# Mutations in an antibody Fv against a CcdB family protein

This site on a CcdB family protein from Sphingomonadaceae posed a mixed chemical problem: a binder had to cover nonpolar side chains while satisfying the charges and exposed backbone beside them. All structures and binding outcomes described here were computed, and none was measured.

Target sequence: MAQSDVYILMDGGMVVDCQADHFGGIATRLVVPLEPVSQSHRQEPRLNPIFSVNGEDVMLMTQFATAIRAAELRKPIASLDHARLEIISAFDMLLTGV

Starting antibody Fv: VH: QVQLVQSGAEVKKPGSSVKVSCKASGGSTIGLVISWVRQAPGQGLEWMGWITVVWGTANYAQKFQGRVIITADESSNTAYMELNSLKSEDTAVYYCAKLYVGFDSGSIGSRSIYFEIWGQGTMVTVSS VL: DIVLTQTPLSLPVSLGDQASISCRSSQSLLHSNGNTYLHWYLQKPGQSPKLLIYKVSNRASGVPDRFSGSGSGTDFTLKISRVEAEDLGVYFCSQNDLDRKFTFGAGTKLELK

Backbone model:
């Protein structure tokens, strides 16, 4: 379990773990849903960037960030570590508007 | 473009079991969710259950709870449906289908879900 | 369980006709999140079903704009503005709840007069 790891939840939903590795001892993780682009409404490119995960385009739904139990993050499928700055920028946009 | 290929037709006697396979190939299998739906001859569609392949945990329609076992093999991207204690009314075409699972605006717990891609179907005939 | 009632069960048409198929739900499909998970599928003769419309009114990829879906609450309609030969087959409505439980209507057979 590492920051920027992408998981499939039990019901088939896809999330990215946005929590720093330093806080790996906490029972929860801050996650953001990844939405398949064909069903997504893109209204703000910096807030909702698009990434490729295993050849599939997905949108980061930053405004729906939430905490889930770390135990639900059992099926890692990829990493978005290469896009860490874009993910941080999306949170900066959400938190500050700049 | 994912393709779903099912195992061949089967003829079974009442009281026996059938196991149908569904292999996903030819496209992205990321987060694969396979549902099973049957169609009796000349009749409508009936949902049986679904499985998230990478998790291996199935969810069942109440009508089939206790008679159907849905499993998956992640390494081969294959799902299986086993129906036990077969009766003549279980004669049907059994379809597997890939569920589309996408985040639905308004809540993290809400997802748009529908049967996106269907296998070719497997005819199961139950007769004495 | 939610019951979906389709009418008519058989709809004879001539090519070029407008067609209208109804799906009625035993209870409202409007969820607290504001979404309605009512979908339409077409099963052509000898084929597997194929997605036509999702979430009441959204056409699936490759579906011609002569197909339209509408409705809310308990009453939903699929319309075909001009029926073509490739539109013949059985149309099913489907719903799912937030717990991912699915039900289907009994189907409406669109066939030539």
């Amino acid at each position: 379990m590492a920051q920027s790891d992408v998981y499939i939840l039990m019901d088939g939903g896809m999330v990215v773990d946005c929590q720093a590795d330093h806080f790996g001892g906490i029972a929860t993780r801050l996650v953001v849903p990844l939405e398949p682009v064909s069903q997504s409404h893109r209204q703000e490119p910096r807030l909702n960037p698009i990434f490729s995960v295993n050849g599939e385009d997905v949108m980061l739904m930053t405004q729906f960030a939430t905490a889930i139990r770390a135990a639900e993050l059992r099926k890692p499928i990829a990493s978005l570590d290469h896009a860490r700055l874009e993910i941080i920028s999306a949170f900066d946009m959400l938190l500050t508007g700049v | 473009q994912v393709q779903l290929v099912q195992s061949g037709a089967e003829v079974k006697k009442p009281g026996s079991s059938v196991k149908v396979s569904c292999k996903a190939s030819g496209g992205s299998t990321i987060g694969l969710v396979i549902s099973w739906v049957r169609q009796a001859p000349g009749q409508g569609l009936e949902w049986m259950g679904w499985i998230t392949v990478v998790w291996g945990t199935a969810n069942y329609a109440q009508k089939f709870q206790g008679r159907v076992i849905i499993t998956a093999d992640e390494s081969s991207n294959t799902a299986y449906m086993e129906l036990n204690s077969l009766k003549s009314e279980d004669t049907a075409v059994y379809y597997c289908a890939k569920l589309y699972v996408g985040f639905d605006s308004g809540s993290i717990g809400s997802r748009s879900i529908y049967f996106e891609i269907w296998g070719q179907g497997t005819m199961v005939t139950v007769s004495s | 369980d939610i019951v979906l009632t389709q009418t008519p069960l058989s709809l004879p048409v001539s090519l070029g006709d407008q067609a209208s198929i109804s799906c009625r739900s035993s209870q409202s499909l409007l969820h607290s999140n504001g979404n309605t998970y009512l979908h339409w599928y077409l099963q052509k003769p000898g084929q597997s079903p194929k997605l036509l419309i999702y979430k009441v009114s959204n056409r699936a990829s490759g579906v011609p704009d002569r197909f339209s879906g509408s409705g809310s609450g308990t009453d939903f309609t699929l319309k075909i503005s001009r029926v073509e030969a490739e539109d013949l087959g059985v149309y099913f409505c489907s719903q799912n709840d937030l717990d991912r439980k699915f039900t289907f209507g009994a189907g409406t057979k669109l066939e030539l007069k």

The prefixes H: and L: mark the antibody's heavy and light chains, and unprefixed residues belong to the target. Numbering is sequential along each chain. Each round modified the working design, the best so far.

Round 1. H:Trp55Gly, H:Phe103Leu and H:Asp104Gly seemed to diminish predicted affinity greatly. In CDR-H2, H:Trp55 had hydrogen-bonded to the backbone of Ile8 and Leu9 and lain against Leu9, Met10, Arg74 and Lys75. In CDR-H3, H:Phe103 had engaged Pro33 and Glu35. The variant could not be placed reliably, so the loss of these aromatic rings was only a likely cause.

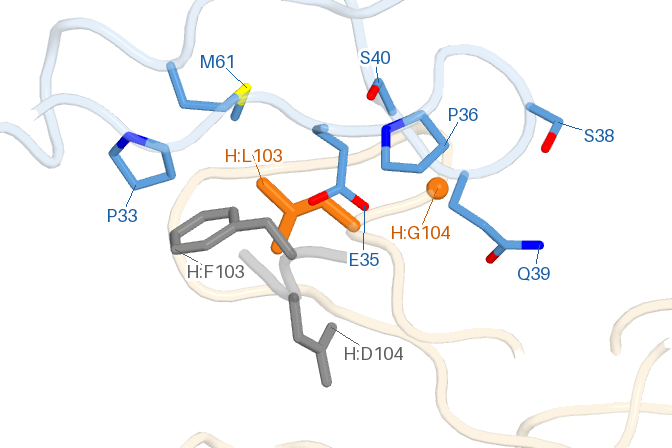
H:Phe103Leu and H:Asp104Gly are overlaid on the earlier pose near Pro33 and Glu35, with old side chains gray, new ones orange and target residues blue. Throughout, dashed lines are the polar contacts of just the one model drawn; the text goes by what most predictions agree on, which may be fewer bonds.

Round 2. Next to the working design, the variant with H:Ile30Leu, H:Val33Leu and H:Tyr100Glu was predicted to bind worse. In CDR-H1, H:Leu30 kept Met14, Val53 and Glu56 but lost Asn54 and Ile77, suggesting that isoleucine's branching fitted better. H:Glu100 traded packing against Pro36 and Gln39 for a hydrogen bond to Gln39, while H:Leu33 only grazed Asp11.

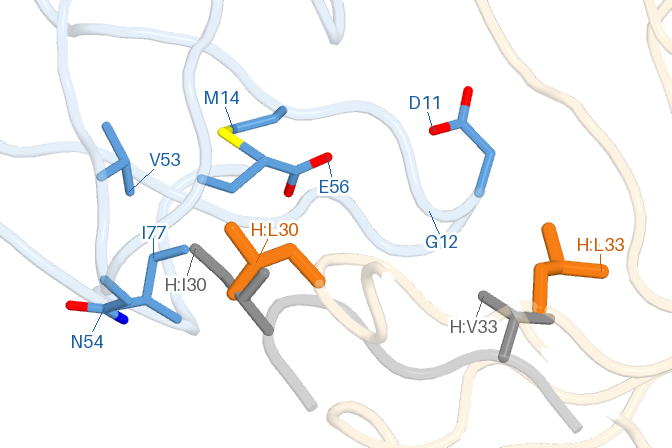
H:Ile30Leu and H:Val33Leu are shown with Asp11, Met14, Asn54 and Ile77.

Round 3. With H:Ile108Pro, H:Ile113Thr and L:Arg100Lys, recognition of the target was predicted to improve, and all three were carried forward. In CDR-L3, L:Lys100 kept the salt bridge to Asp11 without arginine's packing or backbone hydrogen bond. H:Pro108 gave up packing against Pro33 and Thr66, and H:Thr113, like its predecessor, had no stable contact. The contacts did not explain the gain.

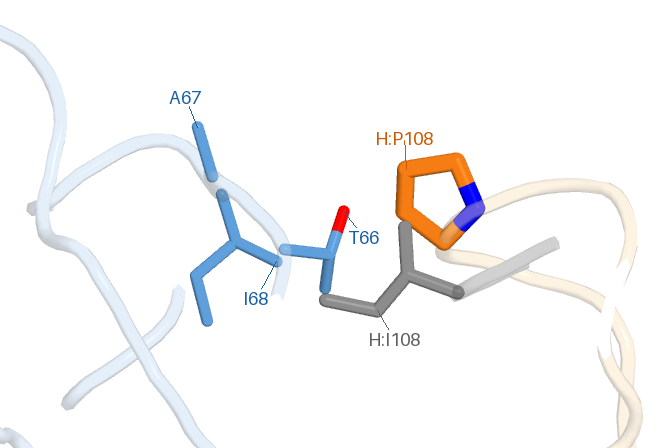
H:Ile108Pro appears near Thr66, Ala67 and Ile68, with the old binder overlaid on the new pose.

Round 4. H:Gly31Glu, H:Tyr100Phe and H:Arg111Val appeared to reduce modelled affinity sharply. H:Arg111 in CDR-H3 had rested against Asp11 and paired with its charge, and valine did neither. H:Glu31 reached Met14 and H:Phe100 stayed against Gln39, but these contacts probably could not offset depriving the carboxylate of a positive partner.

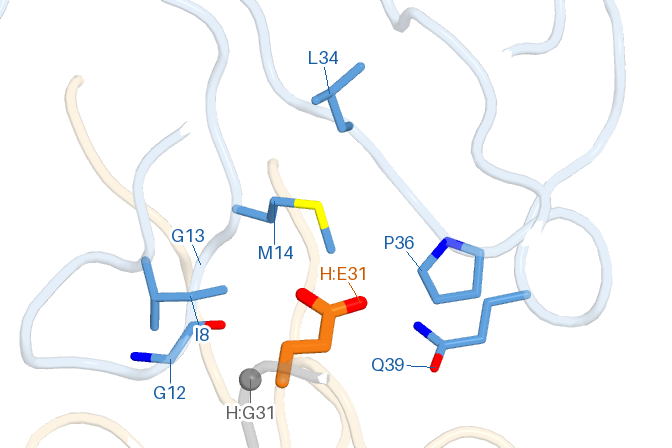
H:Gly31Glu is shown with Ile8, Gly12 and Met14.

Round 5. Compared with the working design, the H:Gly31Val, H:Val101Ala and H:Arg111Phe variant was predicted to bind far worse. H:Val31 and H:Ala101 both lay against Gly12, and H:Phe111 found Gly13 and Pro33. Nonpolar contact apparently made a poor substitute for the lost salt bridge to Asp11.

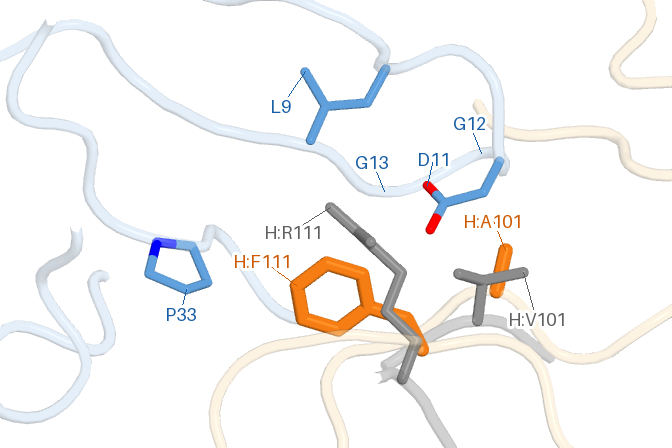
H:Arg111Phe and H:Val101Ala are shown with Asp11, Gly12, Gly13 and Pro33.

Round 6. Once H:Val33Ile, H:Pro108Gly and H:Gly109Leu were made, computed recognition deteriorated. H:Ile33 gained packing against Gly12 and H:Leu109 against Pro33 and Thr66, while H:Gly108 skimmed Phe64. Elsewhere, H:Ile30 lost Val53, H:Trp50 lost Asp11 and H:Val54 lost Lys75, so the added bulk may have disturbed the other loops.

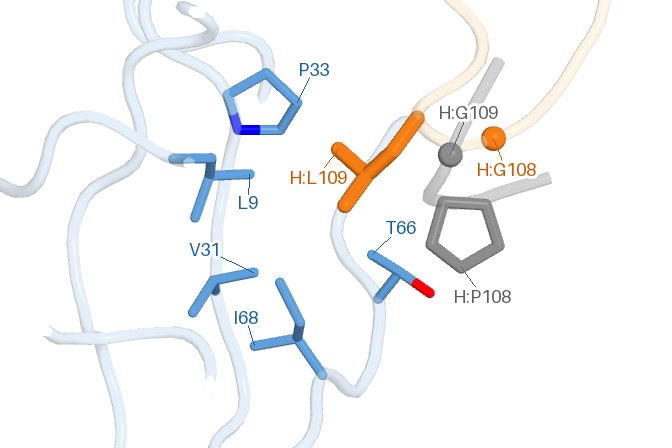
H:Gly109Leu and H:Pro108Gly appear near Pro33 and Thr66, with the old binder overlaid on the new pose.

Round 7. H:Thr52Val, H:Arg111Tyr and L:Lys100Arg seemed to lower predicted affinity. H:Val52, similar to threonine in shape but lacking its hydroxyl, lost the hydrogen bond to the Met10 backbone and met Gly12 instead. H:Tyr111 and L:Arg100 both touched Asp11, but neither formed a salt bridge. These polar losses plausibly accounted for the decline.

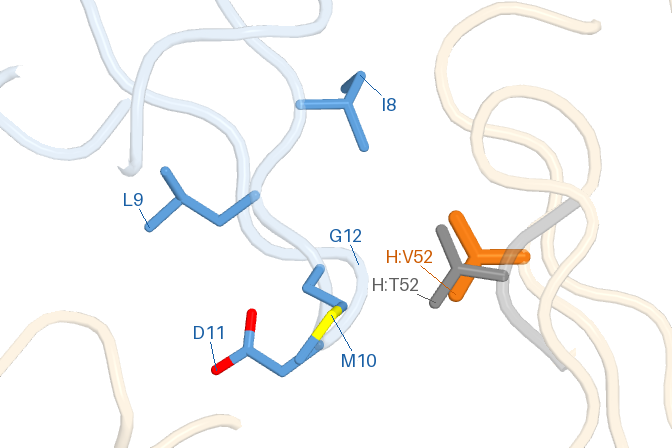
H:Thr52Val is shown with Met10, Asp11 and Gly12.

Round 8. Relative to the working design, the H:Asp104Asn, H:Pro108Ser and H:Arg111Glu variant was expected to bind worse. None of the new residues held a consistent target contact. H:Ser110 gained a hydrogen bond to Asp11, which probably compensated poorly for replacing that aspartate's positive partner with a like charge.

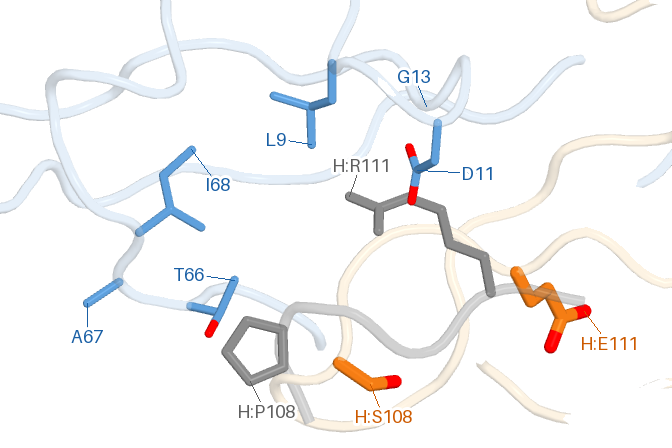
H:Arg111Glu and H:Pro108Ser are shown with Asp11, Gly13 and Thr66.

Round 9. With H:Ile30Ala, H:Thr52Asn and H:Arg111Gly, recognition was predicted to deteriorate. The short H:Ala30 contacted Asn54 in place of Met14, Val53 and Glu56, and H:Gly111 had no side chain to offer Asp11. H:Asn52 bonded to the backbone of Leu9 and Met10, but H:Trp55 lost its own bond to Leu9, suggesting little net gain there.

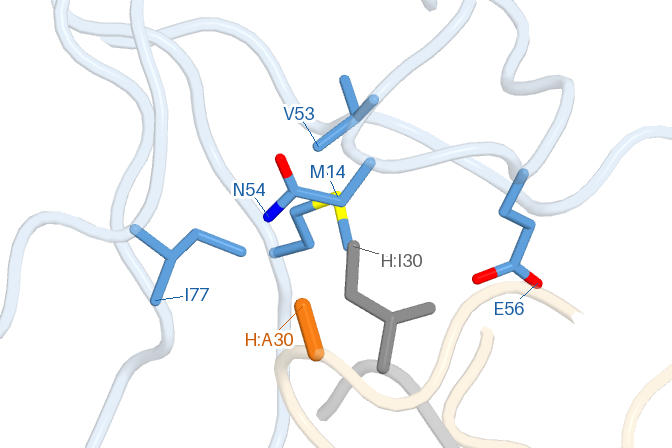
H:Ile30Ala is shown with Met14, Val53, Asn54 and Glu56.

Round 10. H:Asp104Tyr, H:Tyr114Arg and H:Glu116Ser appeared to diminish computed affinity. Within CDR-H3, the hydrogen bond to Gln39 passed from H:Glu116 to H:Arg114. H:Tyr104 found no lasting partner, where aspartate had brushed Phe64. This nearly even exchange did not account for the decline.

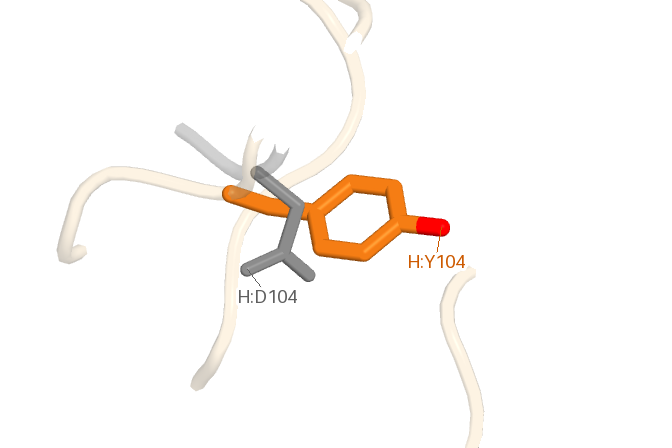
H:Asp104Tyr is shown with no target residue close enough to draw.

Round 11. Next to the working design, the H:Ser28Val, H:Val33Asn and H:Arg111His variant was predicted to bind less well. H:Val28 could not keep serine's hydrogen bond to Glu56. H:Asn33 bonded to the Asp11 backbone, but H:His111, shorter than arginine and mostly neutral, lost the salt bridge. Two target carboxylates thus lost partners, a likely cost.

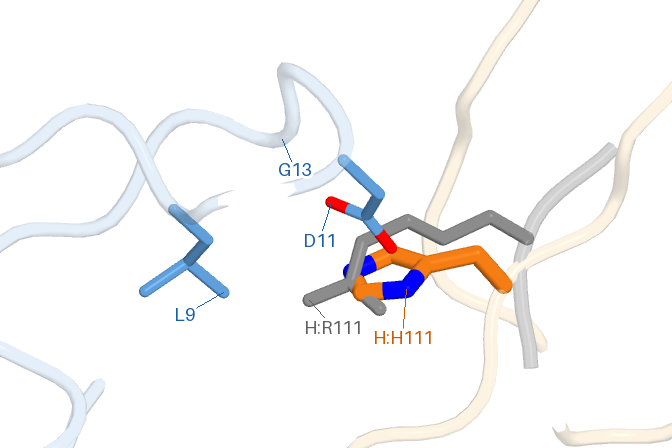
H:Arg111His is shown with Leu9, Asp11 and Gly13.

Round 12. After H:Trp55Phe, H:Val101Gln and H:Arg111Tyr, modelled recognition worsened. H:Phe55 preserved tryptophan's packing but, lacking the indole NH, made no hydrogen bond to the backbone of Ile8 or Leu9. H:Gln101 exchanged contact with Gly12 for a bond to the Asp11 backbone, while H:Tyr111 disengaged from Asp11. Any of these losses could have contributed.

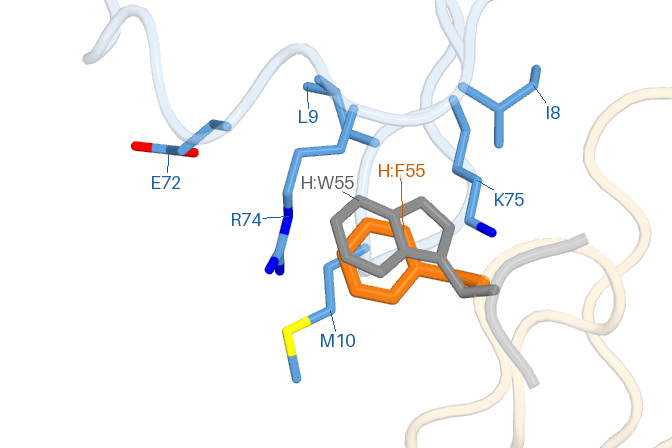
H:Trp55Phe is shown with Ile8, Leu9, Met10, Arg74 and Lys75.

Round 13. H:Tyr100Lys, H:Gly102Tyr and H:Ser107Gly seemed to enhance predicted affinity, and these CDR-H3 mutations entered the working design. H:Lys100 gave up contact with Gln39, H:Tyr102 only grazed Glu35 as glycine had, and H:Gly107 remained unengaged. The contacts offered no explanation, although longer-range attraction between lysine and the site's acidic residues was possible.

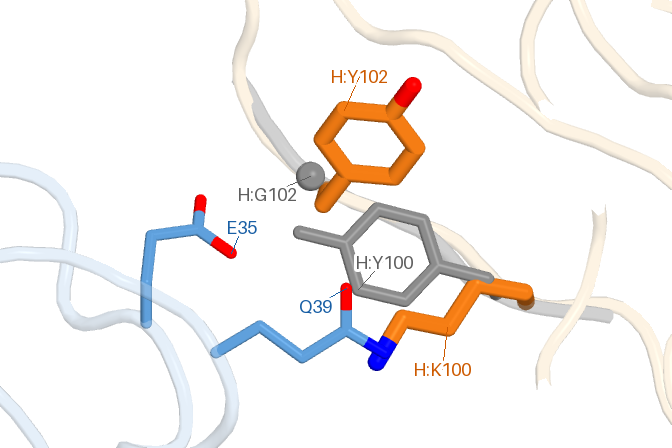
H:Tyr100Lys and H:Gly102Tyr are shown with Glu35 and Gln39.

Round 14. Against the working design, the H:Phe103Tyr, H:Pro108Leu and L:Ser61Thr variant was computed to bind worse. H:Tyr103 reached Phe64 and bonded to the Met14 backbone, but lost Val15 and its own backbone hydrogen bond to Glu35. H:Leu108 now covered Val15, Pro33 and Thr66, so the two side chains may have competed for one nonpolar patch. L:Thr61 lost a marginal contact with Gln39.

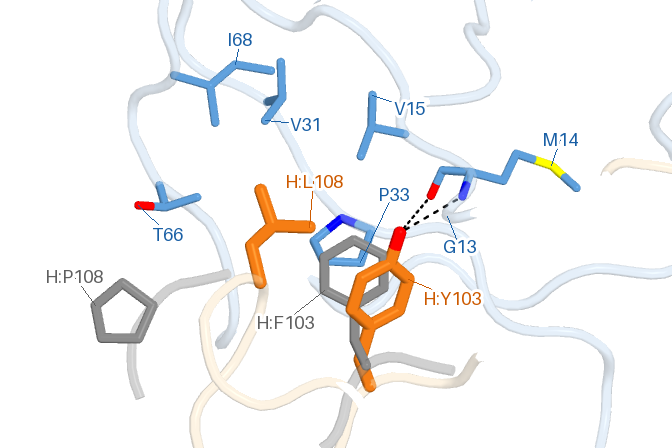
H:Phe103Tyr and H:Pro108Leu are shown with Met14, Val15, Pro33 and Thr66.

Round 15. With H:Gly31Arg, H:Thr57Ser and H:Phe103Met, recognition was expected to deteriorate. H:Arg31 formed a salt bridge with Glu56, H:Ser57 brushed Met10 and Arg74, and H:Met103 left Gly13 and Val15 for Met61 and Phe64. The antibody shifted on the target, and H:Trp55 lost Kys75 contact along with its bonds to Ile8 and Leu9, which may have outweighed the new contacts.

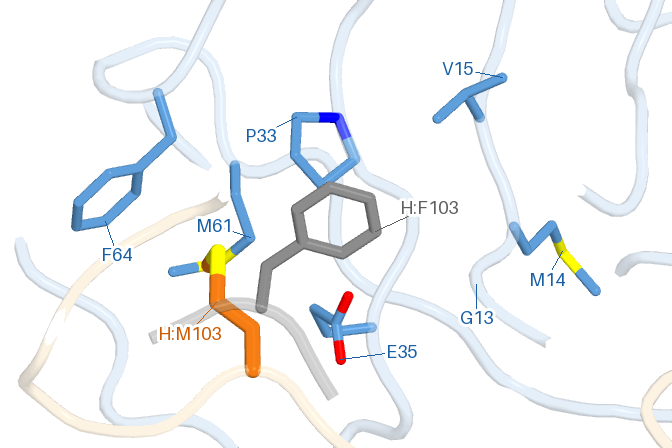
H:Phe103Met is shown with Val15, Pro33, Met61 and Phe64.

Round 16. H:Gly31His, H:Thr52Ser and H:Val101Ala seemed to weaken predicted affinity. H:His31 pressed against Ile8, Gly12 and Met14, where glycine had made little contact, and H:Ala101 met Asp11 instead of Gly12. H:Ser52 lacked the bond to the Met10 backbone, and H:Trp55 lost its bond to Leu9. The bulky histidine may have unsettled the neighboring CDR-H2.

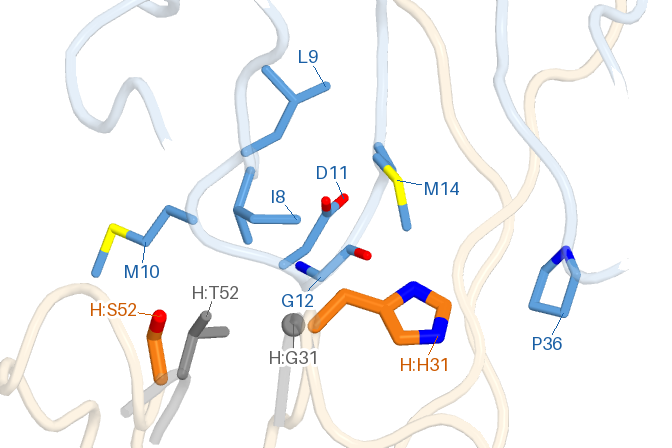
H:Gly31His and H:Thr52Ser are shown with Ile8, Met10, Gly12 and Met14.

Round 17. Next to the working design, the H:Thr52Ser, H:Thr57Glu and H:Pro108Gly variant was predicted to bind better, and it was retained. Where threonine had no stable contact, H:Glu57 lay against Met10 and formed a salt bridge with Arg74. H:Ser52 kept the bond to the Met10 backbone this time, and H:Gly108 merely skimmed Thr66. The new charge pair was a plausible contributor, but no variant isolated it.

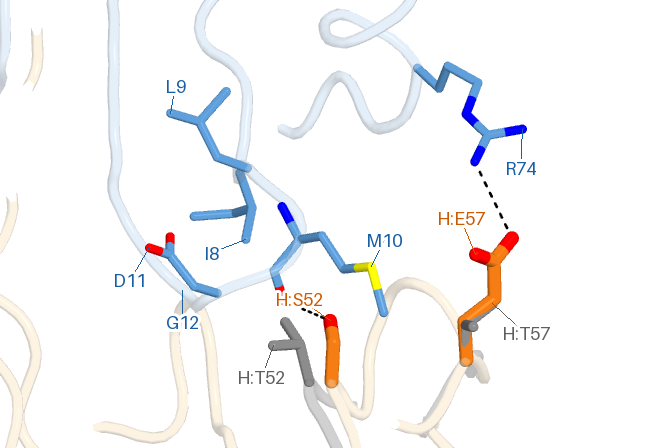
H:Thr52Ser and H:Thr57Glu are shown with Met10, Asp11 and Arg74.

The round 17 design was the best overall and was predicted to bind far better than the start, with a confidently modelled interface. It carried H:Thr52Ser, H:Thr57Glu, H:Tyr100Lys, H:Gly102Tyr, H:Ser107Gly, H:Ile108Gly, H:Ile113Thr and L:Arg100Lys.

Final sequence: VH: QVQLVQSGAEVKKPGSSVKVSCKASGGSTIGLVISWVRQAPGQGLEWMGWISVVWGEANYAQKFQGRVIITADESSNTAYMELNSLKSEDTAVYYCAKLKVYFDSGGGGSRSTYFEIWGQGTMVTVSS VL: DIVLTQTPLSLPVSLGDQASISCRSSQSLLHSNGNTYLHWYLQKPGQSPKLLIYKVSNRASGVPDRFSGSGSGTDFTLKISRVEAEDLGVYFCSQNDLDKKFTFGAGTKLELK

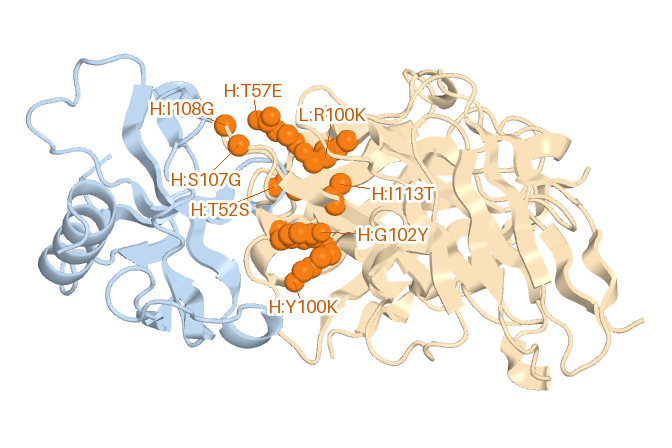
The final complex is shown with the target pale blue, the binder pale orange and side chains that differ from the start as orange spheres.

Because mutations always came in groups, the target's preferences at single positions remained inferences. The predictions favored complementary charges, with H:Arg111 and L:Lys100 at Asp11 and H:Glu57 at Arg74. Along the exposed backbone from Ile8 to Met10, they favored hydrogen bonds from the H:Trp55 indole and a small hydroxyl residue at H:52. Nonpolar cover came from H:Ile30 on Met14 and H:Phe103 on Val15 and Pro33, while H:Ser28 supplied a hydroxyl to Glu56.

The predictions disfavored every variant that replaced H:Arg111, H:Trp55, H:Phe103 or H:Ile30, or that added a side chain at H:Gly31. They also weighed against extra bulk that gained contacts at the expense of existing salt bridges, backbone hydrogen bonds or packing.